# Nanobody mutations against a bacterial thioredoxin family protein

Target, a bacterial thioredoxin family protein: MTSSQFVRAVVKDADFHEGVLKAPVPVLVVFRASWNGPCKQLAPVVEKIAEDFRTEVRVVSVDIDDCPETSHRYGVRSVPMAVAFEQGQKTGSHTGLTNRETLLRLMGLG

Starting nanobody, numbered sequentially along the chain: DVQLVESGGGLVQPGGSLRLSCAASGDTSNIEKMGWYRQAPGKQRELVATIISDGSTKYADSVKGRFTISRDNAKNTVYLQMNSLRPEDTAVYYCNAVVLQDPFEAKIYWGQGTLVTVSS

A model of the two together, with the target as the first chain:
Amino acid sequence: MTSSQFVRAVVKDADFHEGVLKAPVPVLVVFRASWNGPCKQLAPVVEKIAEDFRTEVRVVSVDIDDCPETSHRYGVRSVPMAVAFEQGQKTGSHTGLTNRETLLRLMGLG
Amino acid sequence: DVQLVESGGGLVQPGGSLRLSCAASGDTSNIEKMGWYRQAPGKQRELVATIISDGSTKYADSVKGRFTISRDNAKNTVYLQMNSLRPEDTAVYYCNAVVLQDPFEAKIYWGQGTLVTVSS
């Protein structure tokens, strides 16, 4: 129901290249599913990071149901999973529900 | 761990029907979602249909009205009834399950796939 103003949703696999790989800033990608409890619990943490660092990084969500090819390509074996990108290249990842501090470290912000 | 085994694929003429089955075994107590995806030669894997634990379903636009997903919770089995099949439905069909195994993450499992060929 509610959409985020600061987190960019990749709604199909074709949108990933433009939204993530061509981004001019580092990107935090969160692979998720809307029906999954841990993903729901992580969402406010991700939203706050996206708001606080909106000029330093791009934060992107990818739904594993809508983007199965992207999810497969990056080896997503569980949700939630956070993956950091810079200049079109993966720079790190974290699997599972986590906190702000861990995500900021993943992105080199903390 | 969870194992998924698909069955029901085969060769069928345009306009025909097939019913795919996918049985889950192993640690199946908290399956949040089961679904069907397909990949045609040279194409990307795409969603066909999903069903989540509350019974809600989702379908690709290309199959709405022709395909029906259903689930037998007692058997941990999901089915895909495919009617009015077309040559463009030719693909390997993969079963998928997402299982909540702890409070921090849900694991994603895939079957090996079953080939569906729609041809005269």

All structures and binding outcomes here were predicted by computer, not measured.

## CDR3 and the target loop around Ser78

The first mutant combined Pro103Leu and Lys107Arg in CDR3. Pro103 had grazed target Pro38 and Leu97, and Lys107 had grazed target Arg77 and Ser78. The binder's predicted hold tightened, making this the best design so far. Both new side chains remained peripheral, so the contacts did not explain the gain.

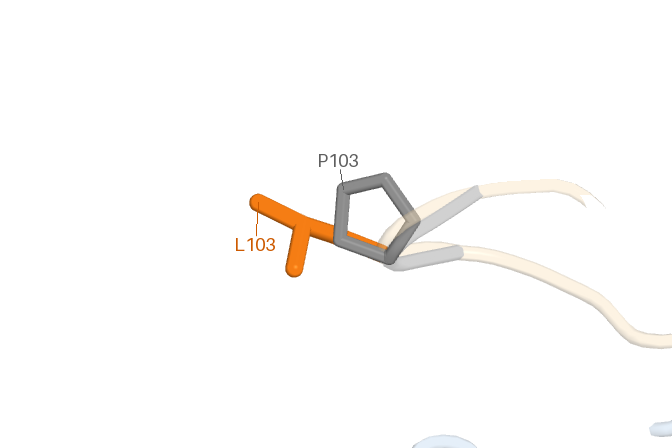
Pro103Leu, with no target residue near enough to draw; close-ups show old side chains in gray, new ones in orange and target residues in blue. Dashes in these pictures mark polar contacts in a single prediction; the discussion ignores those that don't recur across predictions.

Phe104Met came with Ile108Gln. Phe104 had rested against target Leu97, and Ile108 against target Ile64, Val76, Arg77 and Ser78. Binding probably deteriorated. Met104 kept the Leu97 contacts, while Gln108 hydrogen-bonded to the Val76 backbone but lost packing, and binder Arg107 came near the like-charged target Arg77. A polar amide may have suited this partly hydrophobic patch less well.

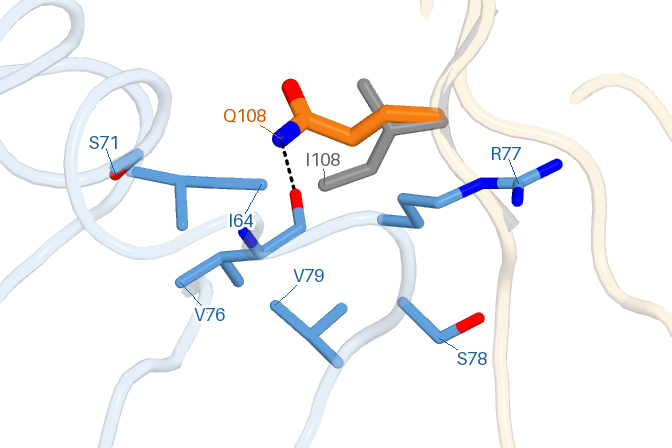
Ile108Gln with target Ile64, Val76, Arg77 and Ser78.

Val98Arg and Ile108Lys replaced the valine against target Trp35 and the isoleucine beside target Ile64. The mutant likely ranked far below the best design so far. It could not be placed reliably on the target, perhaps because two charges now occupied hydrophobic contact sites.

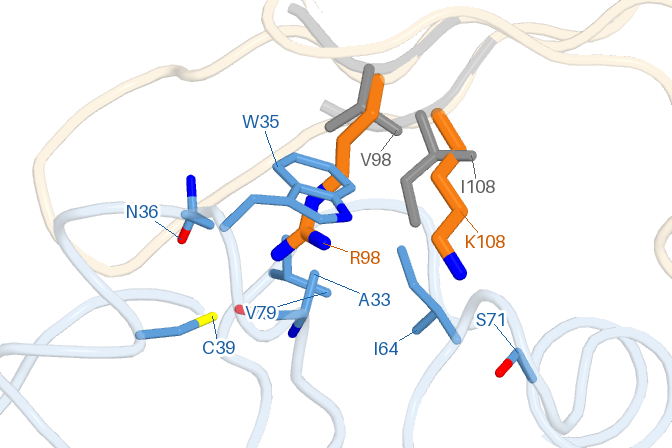
Ile108Lys and Val98Arg laid onto the earlier pose, with target Trp35, Ile64 and Val79.

## Around target Trp35

Glu32Gln in CDR1 was paired with Ala106Met. Glu32 had touched target Trp35 and hydrogen-bonded to Asn36, while Ala106 had made a backbone hydrogen bond with target Val79. The pair seemed highly unfavorable to predicted binding, and no dependable pose emerged. Methionine may have been too large where the two backbones met.

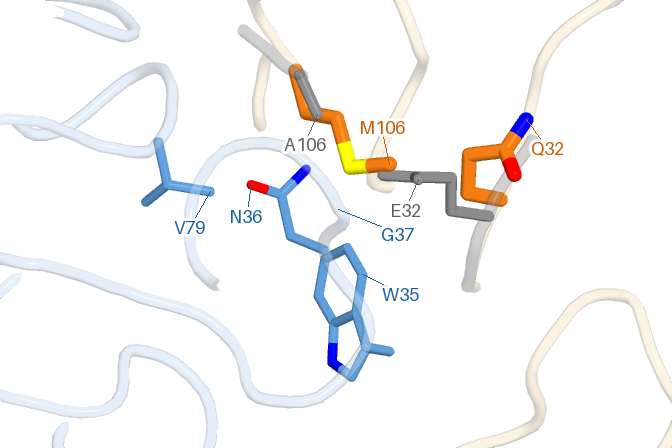
Ala106Met and Glu32Gln with target Trp35, Asn36 and Val79.

The same two positions next received Glu32Lys and Ala106Tyr. This yielded a binder expected to grip far less firmly. Lys32 made no lasting contact, and Tyr106 spread across target Trp35, Ile64 and Arg77 to Val79, its backbone now bonding to Arg77. The pose shifted, and binder Gln44 and Leu100 lost their contacts, suggesting that the ring fitted only by displacing the binder.

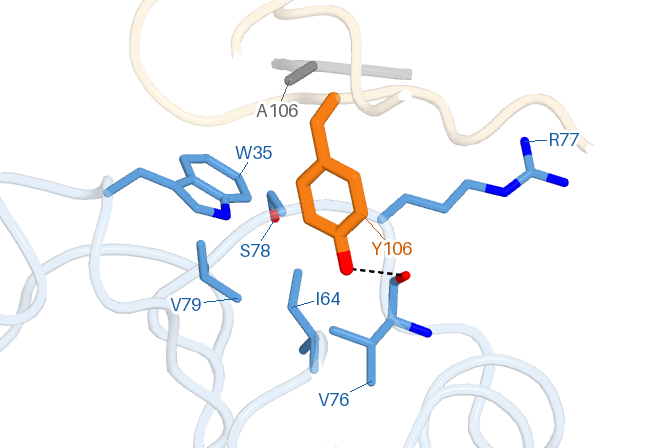
Ala106Tyr, with the old binder laid onto the new pose, beside target Trp35, Ile64 and Val76 to Val79.

Lys33His and Phe104Trp changed the lysine that touched target Trp35 and formed a salt bridge with Asp65, and the ring against target Leu97. The modelled hold loosened greatly. Trp104 preserved the Leu97 contacts, and His33 still touched both partners but without the salt bridge. Losing that charge pair was a plausible cause, though the larger ring could have contributed.

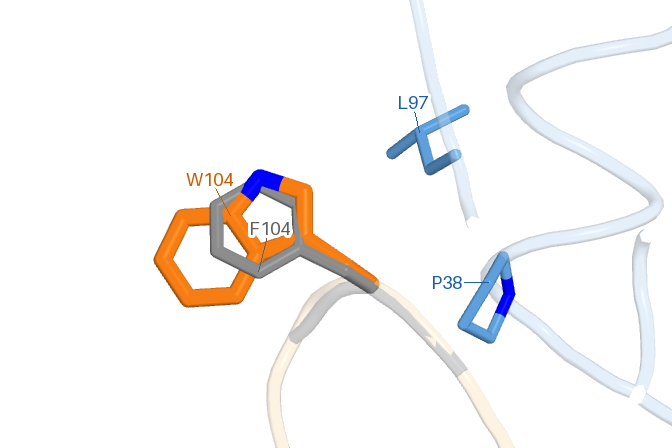
Phe104Trp with target Pro38 and Leu97.

Lys58Arg in CDR2 accompanied Ala106Leu. Lys58 had formed a salt bridge with target Asp66, and Ala106 had lain along target Val79. Binding probably deteriorated sharply, and the pose became uncertain. Since arginine retained the positive charge, crowding by leucine was the likelier cause.

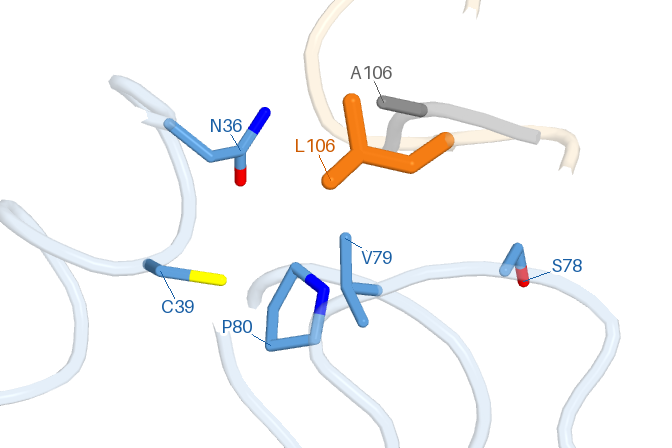
Ala106Leu laid onto the earlier pose, with target Asn36, Ser78, Val79 and Pro80.

Val98Met and Ala106Tyr enlarged the residues facing target Trp35 and Val79, respectively. The mutant likely ranked well below the best design so far. No trustworthy pose was found, consistent with too much bulk under CDR3.

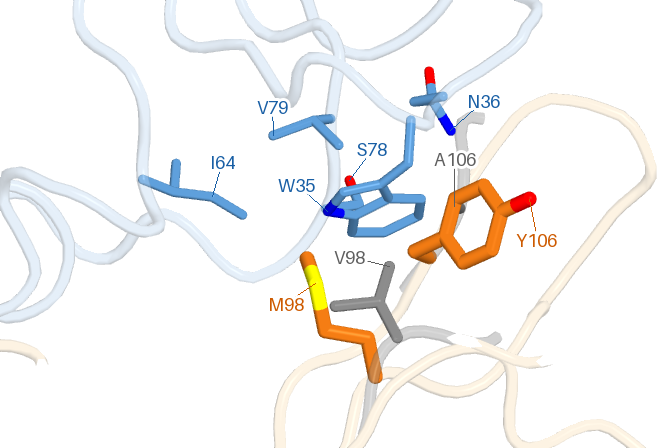
Ala106Tyr and Val98Met with target Trp35, Ile64, Ser78 and Val79.

Ile52Leu and Leu103Arg altered a CDR2 contact with target Trp35 and a residue that skimmed target Pro38 and Leu97. The pair seemed favorable to predicted binding and was carried forward. The contacts were unchanged and offered no explanation, although arginine might suit a largely exposed position better than leucine.

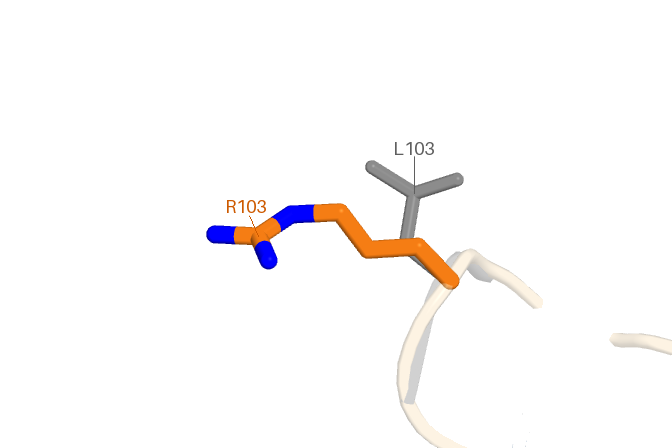
Leu103Arg, with no target residue near enough to draw.

## Around target Pro38 and Leu97

Phe104Tyr and Ala106Phe changed the two residues whose backbones bonded to target Leu97 and Val79. The resulting binder was predicted to grip much less firmly. In a shifted pose, Tyr104 left Leu97 for Ser78, and Phe106 bonded to the Arg77 backbone. Binder Glu32 and Tyr37 lost hydrogen bonds to target Asn36 and Asp65. A ring at 106 again appeared to push the loop out of register.

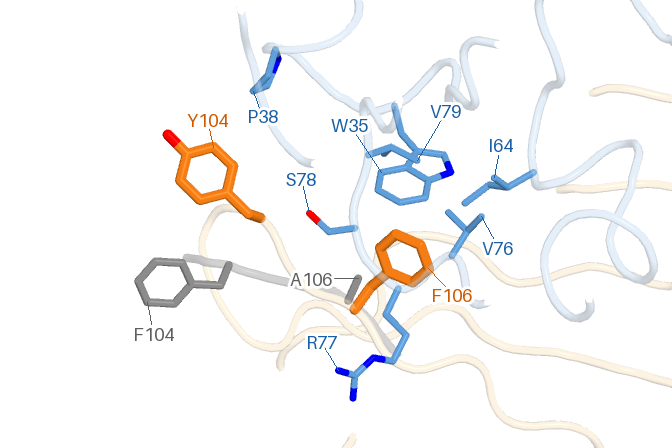
Ala106Phe and Phe104Tyr, with the old binder laid onto the new pose, beside target Trp35, Pro38 and Val76 to Val79.

Lys33Phe and Ala106Leu replaced the salt-bridge partner of target Asp65 and the alanine along target Val79. The computed hold loosened drastically, with no credible placement of the binder. Either the missing charge or the added bulk could have been responsible.

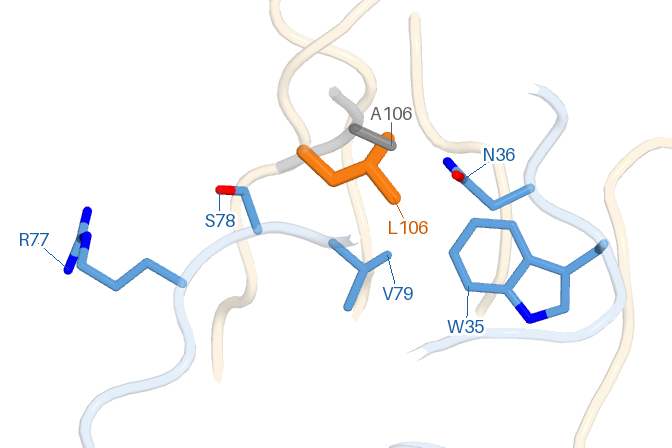
Ala106Leu with target Trp35, Asn36 and Arg77 to Val79.

Leu100Phe and Phe104Ile altered the side chains against target Pro38 and Leu97, respectively. Binding probably deteriorated. Ile104 kept Leu97 and added target Gly96, and binder Glu105 gained a hydrogen bond to target Ser78, but Phe100 had no stable partner. Losing the hydrophobic contact with Pro38 may have outweighed those gains.

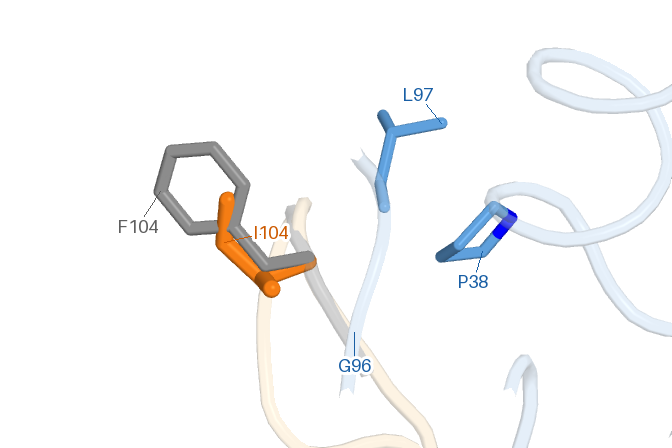
Phe104Ile with target Pro38, Gly96 and Leu97.

Leu100Phe was then combined with Glu105Asp, changing the contacts with target Pro38 and Ser78. The mutant likely ranked far below the best design so far. Phe100 again lost Pro38, while Asp105 still touched Ser78. The steeper fall hinted that the shorter acid carried its own cost, though the contacts did not show why.

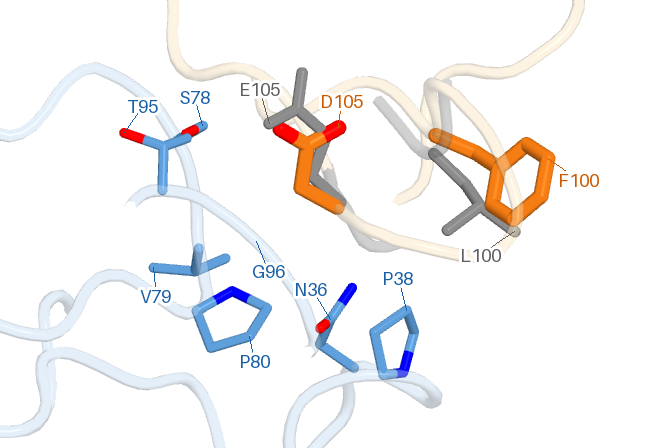
Glu105Asp and Leu100Phe with target Pro38, Ser78 and Gly96.

Thr50Asp and Asp102Ile changed a CDR2 residue with no consistent target contact and one that brushed target Pro38. The pair seemed strongly unfavorable to predicted binding, leaving no reliable pose. Asp50 may have been repelled by nearby target Asp65, or Asp102 may have helped shape CDR3.

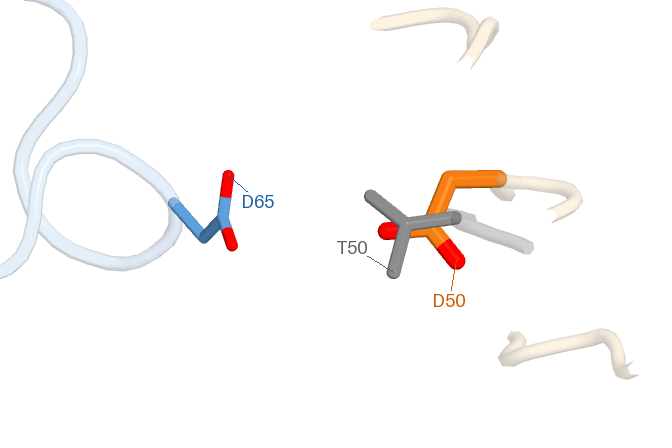
Thr50Asp with target Asp65.

Arg103Trp and Arg107Gln replaced arginines that lightly touched target Pro38 and Leu97, and Arg77 and Ser78, respectively. This yielded a binder expected to grip far less firmly. Trp103 settled against Leu97 and Gln107 stayed peripheral, but binder Glu105 lost its packing with Ser78. That small change hardly explained the drop, so the loss of two positive charges may have mattered.

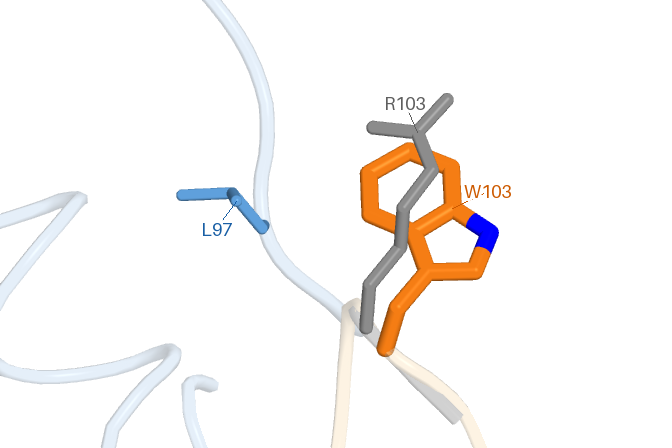
Arg103Trp with target Leu97.

Leu52Ile and Phe104Tyr changed the residues against target Trp35 and Leu97. The predicted hold was essentially unchanged, and the mutant was not kept. Both residues preserved their contacts. Unless the two effects cancelled, this suggested that Arg103 had driven the earlier gain alongside Leu52, and that Phe106 had caused the earlier loss alongside Tyr104.

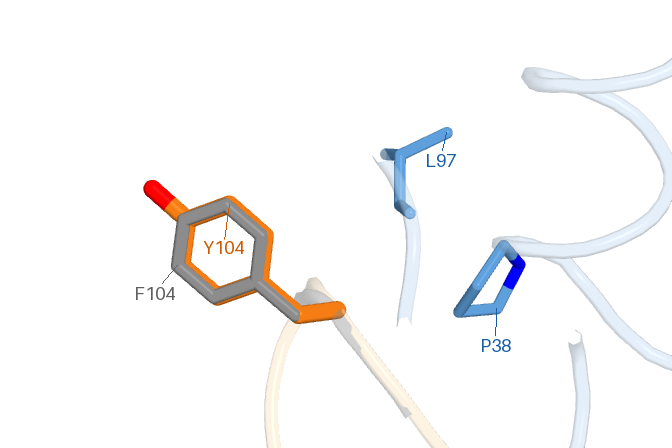
Phe104Tyr with target Pro38 and Leu97.

## Target Asp66, Asn36 and Val79

Lys58Arg and Ala106Ser changed the partners of target Asp66 and Val79. Binding probably improved, and this became the best design so far. Arg58 kept the salt bridge, while Ser106 kept the backbone bond and added a hydrogen bond to target Asn36. Framework Arg45 and Leu47 also gained contacts with target Glu69 and Asp65. Serine appeared small enough to fit while offering a useful hydroxyl, though its effect was not isolated. The tolerance of Arg58 here pointed to Leu106 as the problem in their earlier pairing.

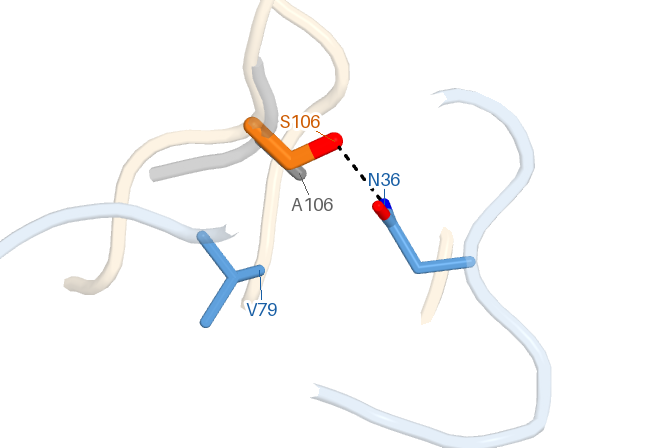
Ala106Ser with target Asn36 and Val79.

Glu105Asp came with Ser106Asp. Glu105 had touched and hydrogen-bonded to target Ser78, and Ser106 had bonded to target Asn36 and Val79. The mutant likely ranked far below the best design so far, and its pose was unresolved. Burying a carboxylate at 106 was presumably costly, and the shorter Asp105 may have fitted Ser78 less well.

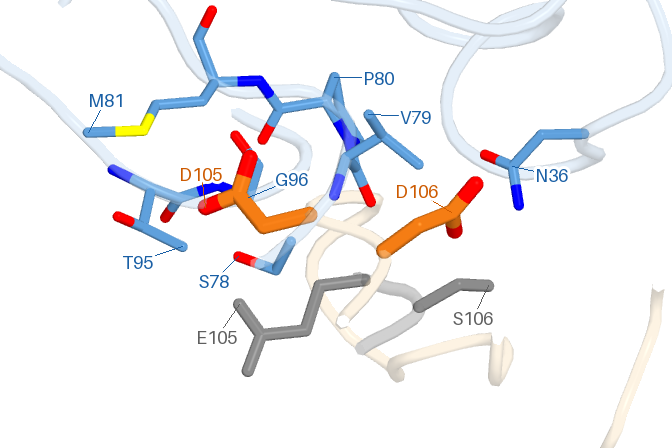
Ser106Asp and Glu105Asp laid onto the earlier pose, with target Asn36, Ser78, Val79 and Pro80.

## What the target wants from a binder

The best design overall carried Ile52Leu, Lys58Arg, Pro103Arg, Ala106Ser and Lys107Arg. It was predicted to bind far better than the start, with a confidently modelled interface.

Final nanobody: DVQLVESGGGLVQPGGSLRLSCAASGDTSNIEKMGWYRQAPGKQRELVATILSDGSTRYADSVKGRFTISRDNAKNTVYLQMNSLRPEDTAVYYCNAVVLQDRFESRIYWGQGTLVTVSS

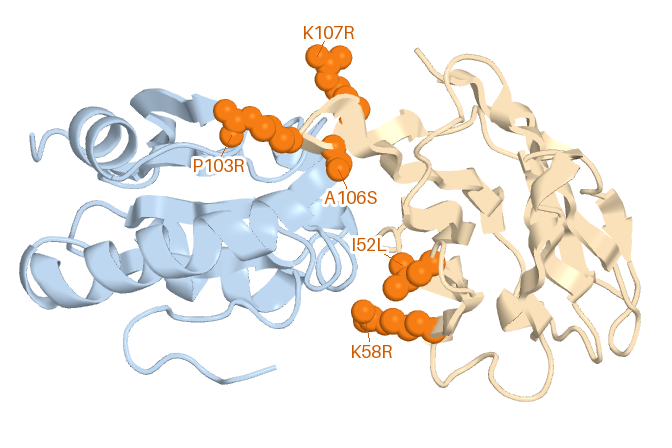
The final complex, with the target pale blue, the binder pale orange and the side chains that differ from the start as orange spheres.

The predictions favored a CDR3 held in register by backbone hydrogen bonds from binder positions 104, 106 and 108 to target Leu97, Val79 and Arg77. Position 106 gave the clearest pattern, favoring a small, uncharged alanine or serine. The preferred hydrophobic contacts were Phe or Tyr at 104 against target Leu97, Ile108 against target Ile64 and Val76, Leu100 against target Pro38, and Val98 with Leu or Ile at 52 against target Trp35.

The favored designs also met target Asp65 and Asp66 with positive side chains, Lys33 and Arg or Lys at 58. They retained hydrogen bonds from Glu32, Tyr37 and Glu105 to target Asn36, Asp65 and Ser78, and carried arginines at the peripheral positions 103 and 107.

The predictions argued against bulk or charge at 106, larger residues at 98 or 100, polar residues at 108, shortening Glu105 and removing the charge at 33. Because every mutant carried two mutations, these preferences remained inferences, firmest where several pairings agreed.